Researcher: The target is a bacterial MBL fold metallo-hydrolase: MNKLFAAVVLSATLMSSAFAADHYQQIRNATGRIEIAGKTFLIDPMLGKKDAYPGFENTHNSQLRFPLVELPVSIEDTYKGVEGIIVTHTHLDHWDPEAQKKLPKDILIIAQHEDDAKLIRSQGVMLPTY

The starting nanobody is: QVQLAETGGGLVQPGGARTLSCAASESVENFLMMGWYRQAPGKPRELVAEIWIDGRKNYGDSLKGRFTISRDNAANTVNLQMNNLAPEDTALYYCNAWQWVRGGLKDYWGQGTQVTVSS

Structure prediction before any mutation:
Amino acid sequence: MNKLFAAVVLSATLMSSAFAADHYQQIRNATGRIEIAGKTFLIDPMLGKKDAYPGFENTHNSQLRFPLVELPVSIEDTYKGVEGIIVTHTHLDHWDPEAQKKLPKDILIIAQHEDDAKLIRSQGVMLPTY
Amino acid sequence: QVQLAETGGGLVQPGGARTLSCAASESVENFLMMGWYRQAPGKPRELVAEIWIDGRKNYGDSLKGRFTISRDNAANTVNLQMNNLAPEDTALYYCNAWQWVRGGLKDYWGQGTQVTVSS
């Protein structure tokens, strides 16, 4: 009798965990806002104006400049209320000069690995966590 | 597998103080954020305090400025200093940590340490 009560109580306590739902909102191209467990991040900021950069060489679309459309919100609205900025790649379409210039330098940047963190730090931004 | 181990719980009188420590199985500098949650019976788990890798701290609304979180890199612990304890602080206190890993953000939880405030 007591062994059954102990087993039931232990099982109930192990199953009491709660989870928060994830949410993703694309802004433009790879740039978006993501929510994880109630915390919001800006991910892969490419914040340049429409046509800011030359097209990729050796493609059929190399004559088109990118990005093809304007940001649908202000730069400030991309980072308002975020806990940090996630940079998954340091290539231009995930981390552009406008982001490097315009994002607040006191927001934590999270890089995929140490080599990317070193590059980002050399560009004058806050030290990301990895 | 990352493991978190809480210590410092126990019985304390009202108005007393207590420090909880959370030891991690790897460097505490490897986590984006570490923190403390608490859960009283029949209530949801609630944030007590968190400390981010860049040193930023957040506290739960109900603490009235009585609690302080800190990271001790030399001891490899995250600590919660609790002052002026009251019966409403009686709960199971859990350490947690978040780590950016390949493909996403992963959380880890300790088993918890009981703090009981009674006269």

Modeller: All structures and binding outcomes here are computed, not measured.

Researcher: True or false: with W100→L, numbering each chain sequentially, the binder no longer binds as well as the starting design.

Modeller: True, predicted binding is far weaker. W100 in CDR3 rests against target I36, I86 and I110, whereas the leucine variant has no reliable pose. This design seems to depend on the large ring to cover that hydrophobic patch. The start remains the running best.

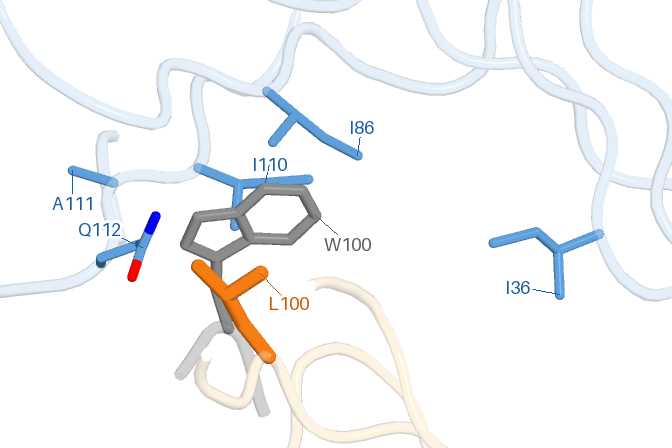
W100→L, with the old side chain gray, the new one orange, and target residues including I36, I86 and I110 blue. Each close-up shows one of several predicted models, with close polar atoms joined by dashes; only those that persist from model to model count as bonds in the text.

Researcher: Up, down, or flat: binding after N30→L + E50→D + W100→Y?

Modeller: Down, in the prediction, so none is kept. Beforehand, binder N30 grazes target Y130, E50 forms a salt bridge with target K39, and W100 covers the isoleucines. The variant cannot be placed with confidence. A shorter acid or a more polar ring could be responsible, but this step cannot separate the substitutions.

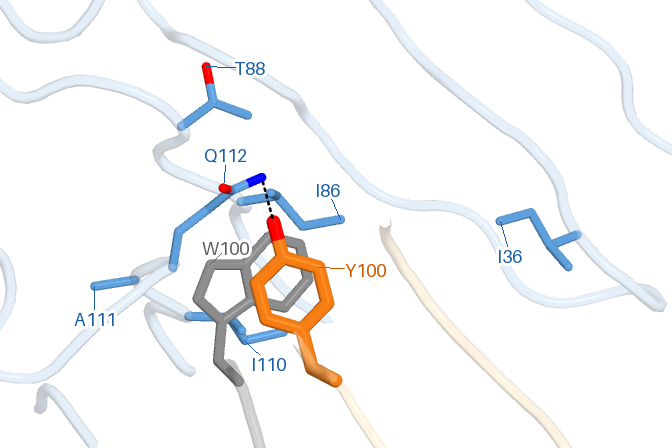
W100→Y beside target I36, I86, T88 and I110.

Researcher: Say whether L105→V raises binding.

Modeller: It doesn't; predicted binding is about flat. In CDR3, leucine contacts target I36, while valine meets both I36 and F19 in a shifted pose. Binder W98 gains target K39 and F41, but M33 loses K39, and E50 approaches the target's similarly charged E83. These changes may cancel, and leucine stays.

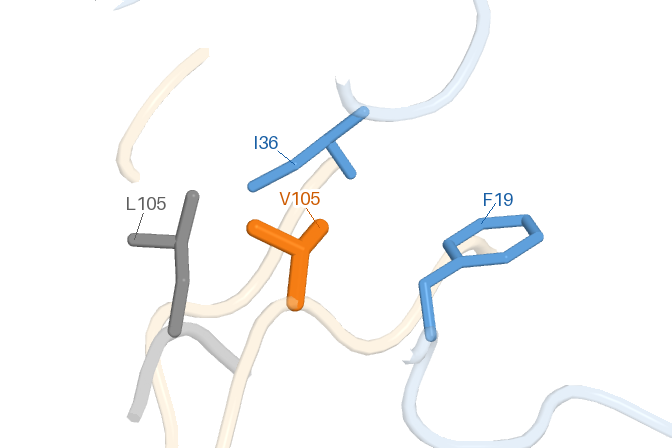
L105→V with target F19 and I36.

Researcher: Rate V101→R + R102→D as a modification to binding.

Modeller: Beneficial, most likely: predicted binding improves, making this the running best. Neither CDR3 position holds a steady target contact before or after. The pose shifts, with binder W98 replacing M33 against target K39. An effect on loop shape is possible, but the contacts don't explain the gain.

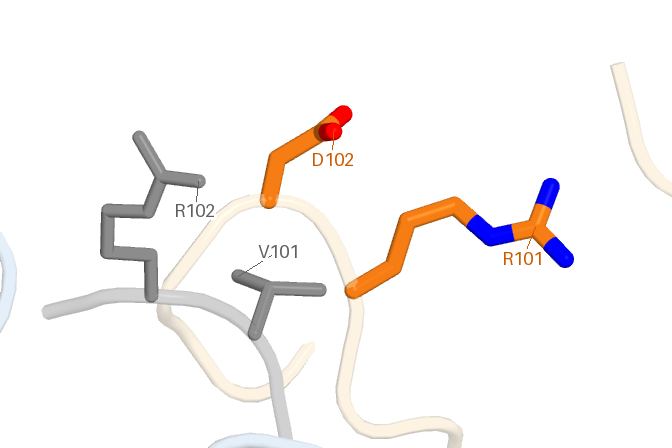
V101→R + R102→D, with no target residue near enough to draw.

Researcher: True or false: with R56→M + Q99→E, binding falls below the running best.

Modeller: True, it is predicted to fall a long way, and both are dropped. R56 in CDR2 holds target E83 through a salt bridge and a hydrogen bond to its backbone, while binder Q99 only brushes target Y130. No dependable pose emerges afterwards. Methionine cannot make arginine's bonds, a plausible cause, though the added acid may also matter.

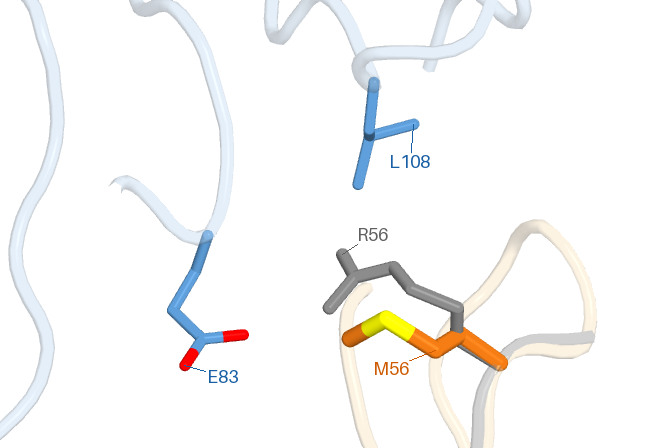
R56→M laid onto the earlier pose, near target E83 and L108.

Researcher: Up, down, or flat after W98→I?

Modeller: Up, as modelled, giving a new running best. Isoleucine at this CDR3 position touches target A37, K39 and F41, just as tryptophan does, but the pose moves. Framework Y37 now hydrogen-bonds to target K39 and the backbone of A37, and binder M33 regains K39.

In exchange, the binder loses R56's salt bridge, L32's backbone hydrogen bond to target Y130, and W100's contact with target I110. The smaller side chain may let the framework settle closer.

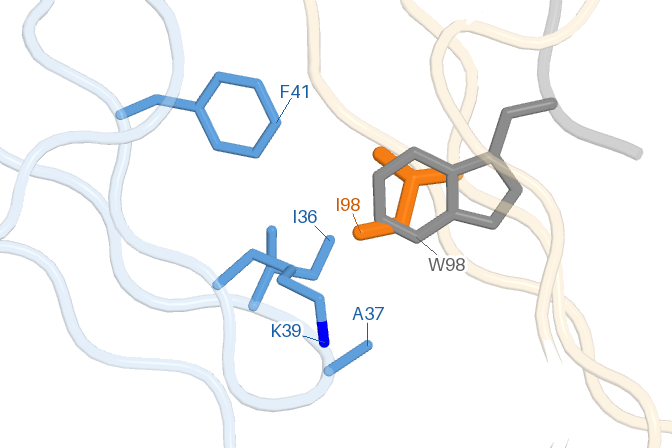
W98→I among target I36, A37, K39 and F41.

Researcher: Say whether N30→L + R56→H raises binding.

Modeller: It doesn't; it lowers predicted binding sharply, so neither stays. In the running best, N30 skims target Y130 and R56 still bonds to the backbone of target E83. The variant's placement is uncertain. Histidine may be too short for that bond, but N30→L could share the blame.

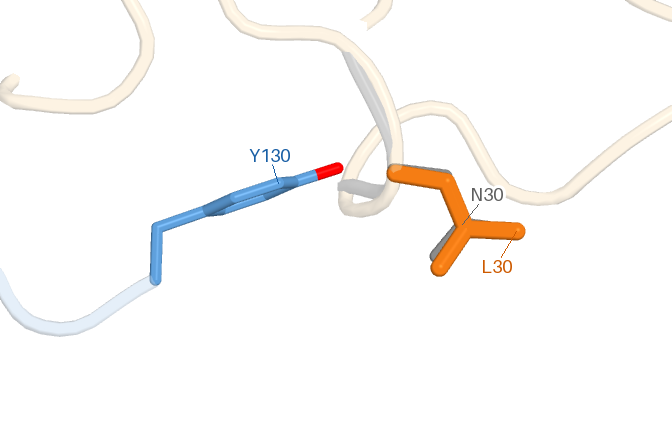
N30→L laid onto the earlier pose, beside target Y130.

Researcher: Rate E50→T + D107→A.

Modeller: Neutral, most likely, by the prediction, and the running best stands. In CDR2, threonine trades the salt bridge to target K39 for a hydrogen bond and removes a negative charge near target E83. In CDR3, alanine removes another near target D22, keeping target I36 but losing A37. The pose shifts, and framework R45 leaves target A18. Reduced repulsion may offset the lost contacts.

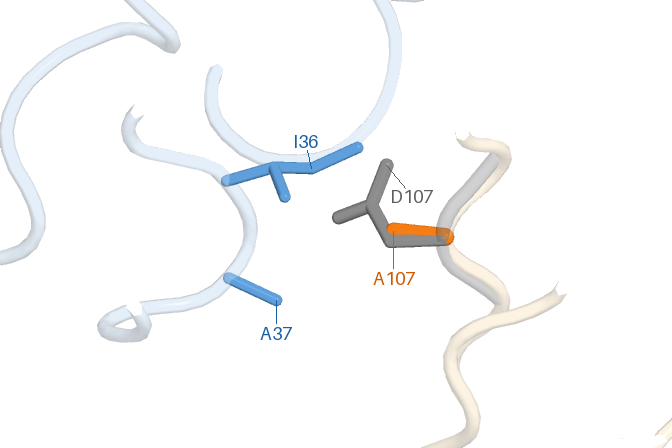
D107→A near target I36 and A37, with the old binder laid onto the new pose.

Researcher: True or false: L105→V, made on the current running best, weakens binding.

Modeller: True, it is expected to bind less well, and is set aside. Leucine now lies against target I34, I36, F41 and I86, and valine fails to reach I86. Binder W109 also loses target A37, although D54 gains target Y130. Shorter reach seems costly in this setting, unlike in the starting pose.

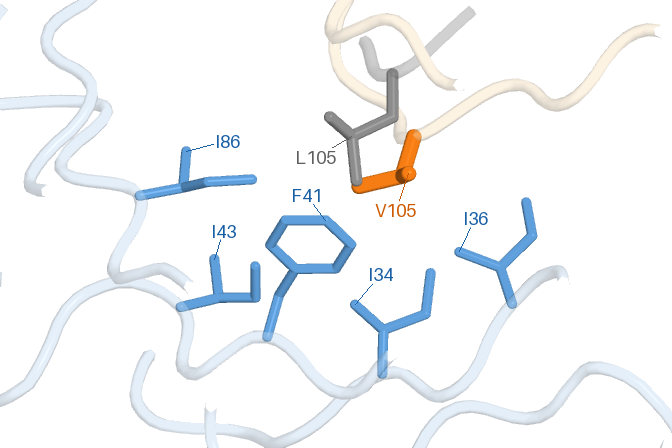
L105→V facing target I34, I36, F41 and I86.

Researcher: Up, down, or flat: binding after L32→I + W100→L?

Modeller: Up, by prediction, and both enter the running best. I32 in CDR1 keeps target F41 and I110 but gives up Y130. Where W100 meets target I86 and T88, leucine meets I86, I110 and Q112. The backbone of binder G103 gains a hydrogen bond to Q112, while W109 loses target A37.

W100→L alone is predicted to be very damaging in the starting design, so its effect appears to depend on its surroundings. I32, the earlier substitutions, or both may allow it to fit.

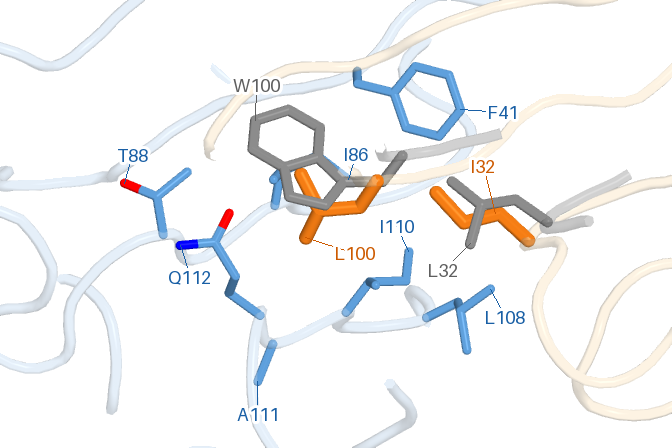
L32→I + W100→L with target F41, I86, I110 and Q112.

Researcher: Say whether Q99→V + G104→K + L105→V raises binding.

Modeller: It does in the model, and this becomes the running best. Binder position 99 has no lasting contact either way, and 104 loses a faint touch on target Q112. V105 retains target I36 and I86 while releasing I34 and F41, and binder D54 gains target Y130. These contacts don't account for the improvement. Since L105→V alone has not helped, the altered CDR3 around it may be what accommodates valine.

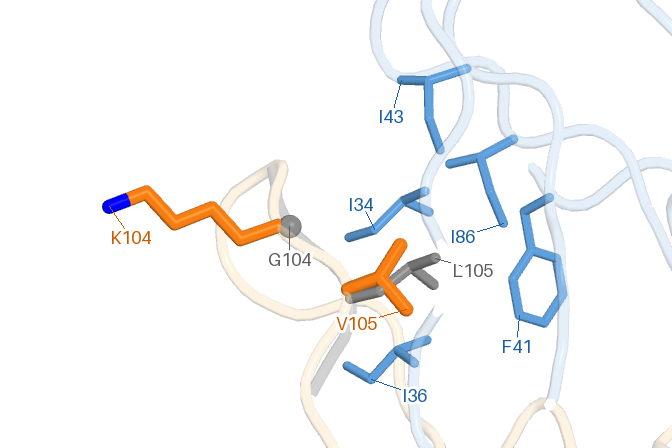
G104→K + L105→V, with target I34, I36, F41 and I86.

Researcher: Rate D54→N as a change to binding.

Modeller: Probably neutral, as computed, so D54 stays. This CDR2 aspartate leans on target L108 and Y130, and asparagine keeps only L108. Neither the charge nor the Y130 contact seems essential.

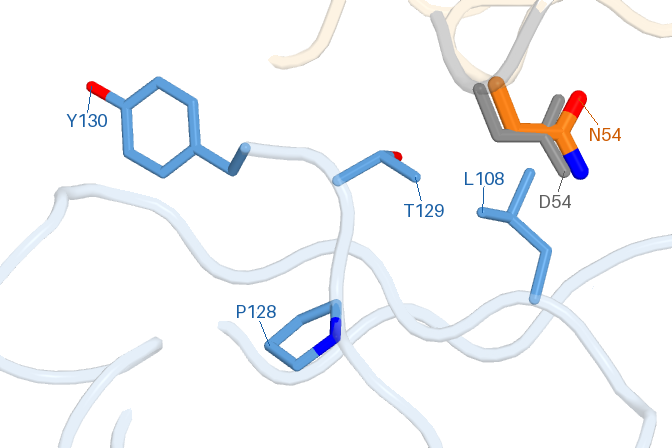
D54→N near target L108, P128 and Y130.

Researcher: True or false: G55→D + K106→R + D107→A binds less well than the running best.

Modeller: False; it is predicted to bind about as well, and is not adopted. Binder position 55 has no stable contact, and 106 only grazes target I36 with either side chain. A107 again keeps target I36, loses A37 and removes the charge near D22, possibly an even trade.

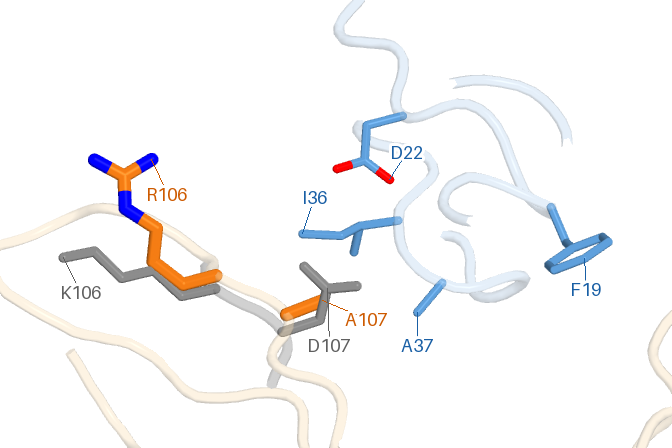
K106→R + D107→A with target F19, D22, I36 and A37.

Researcher: Up, down, or flat after E29→A + M33→V?

Modeller: Flat in the prediction, leaving the running best unchanged. In CDR1, position 29 makes no steady contact either way, and valine loses M33's slight touch on target K39. Binder I98 gains target I36 as D107 loses target A37. Both substituted positions look peripheral here.

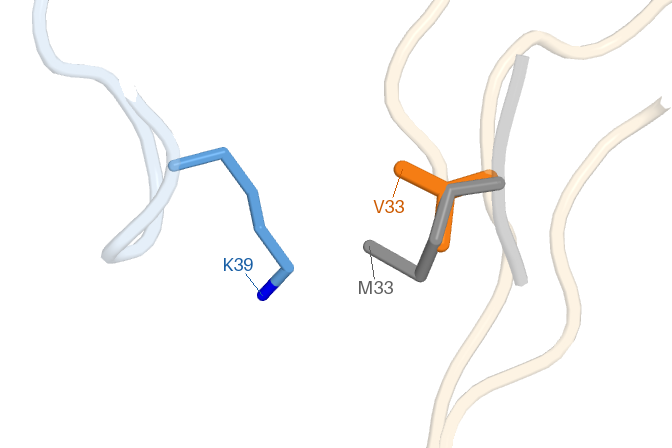
M33→V beside target K39.

Researcher: Say whether V105→F raises binding.

Modeller: It doesn't; modelled binding drops steeply, so valine stays. Phenylalanine adds target I34 and F41 to valine's I36 and I86, and binder I98 gains I36, but binder L100 loses I86. The bulky ring may crowd L100 off the patch. Touching more residues need not mean fitting better.

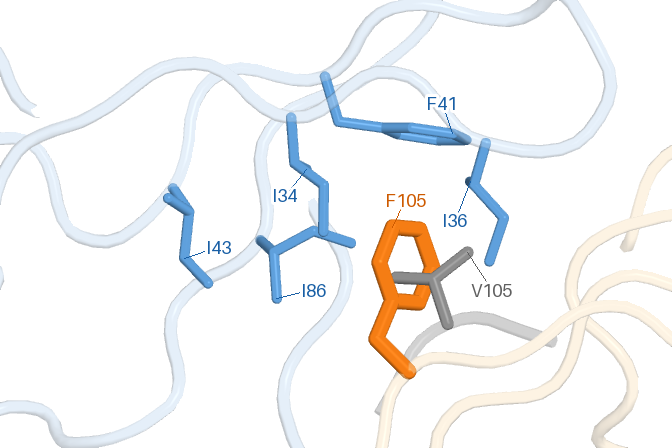
V105→F among target I34, I36, F41 and I86.

Researcher: Rate E29→A + D107→A.

Modeller: Neutral, the prediction suggests, and neither is carried forward. Binder position 29 still lacks a steady partner. A107 holds target I36 while shedding both the contact with A37 and the like charge near D22. Removing that charge again brings no evident benefit.

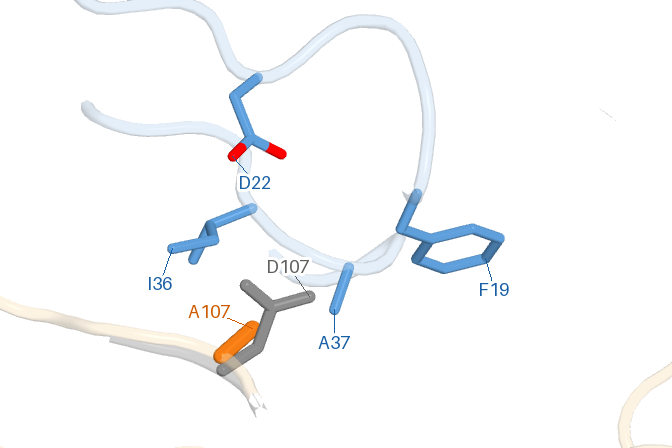
D107→A near target F19, D22, I36 and A37.

Researcher: True or false: K106→R alone weakens binding.

Modeller: False; predicted binding is about the same, and lysine remains. Both side chains are positive and merely brush target I36, which probably explains the indifference.

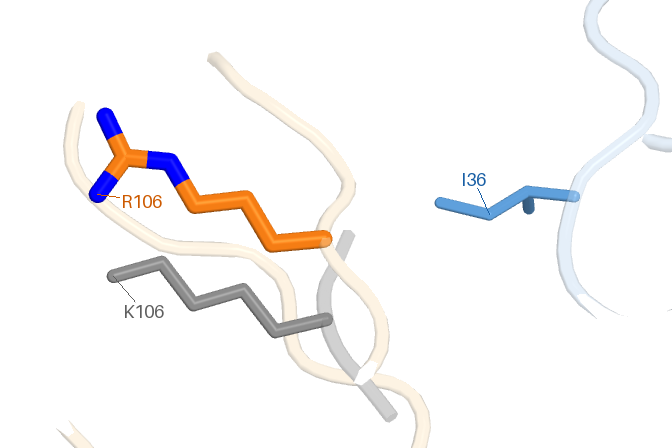
K106→R beside target I36.

Researcher: Which design is best overall?

Modeller: The one carrying L32→I + W98→I + Q99→V + W100→L + V101→R + R102→D + G104→K + L105→V. It is predicted to bind far better than the start, with a confidently modelled interface: QVQLAETGGGLVQPGGARTLSCAASESVENFIMMGWYRQAPGKPRELVAEIWIDGRKNYGDSLKGRFTISRDNAANTVNLQMNNLAPEDTALYYCNAIVLRDGKVKDYWGQGTQVTVSS

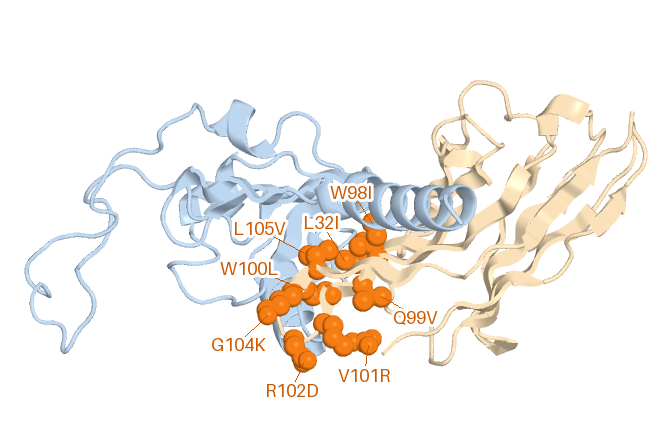
The final complex, with the target pale blue, the binder pale orange, and side chains that differ from the start as orange spheres.

Researcher: What does this target want from a binder?

Modeller: The predictions favor moderately sized aliphatic side chains over the target's hydrophobic strands. Binder I32 covers target F41 and I110, I98 covers target A37, K39 and F41, L100 covers target I86 and I110, and V105 covers target I36 and I86. Of these, only I98 shows its benefit in isolation. Binder W52 spans target K39, F41, E83 and L108, I53 adds target L108 and Y130, and framework R45 and W109 rest on target F19.

Polar partners complete the favored interface: binder E50 pairs with target K39, Y37 bonds to the backbone of target A37, and G103's backbone bonds to target Q112.

The predictions disfavor phenylalanine at binder position 105 and suggest caution in replacing R56, although it is never changed alone. They offer little for removing the charge at 54 or 107. They favor smaller side chains at 100 and 105 only alongside other substitutions, so those positions are best judged together with their neighbors.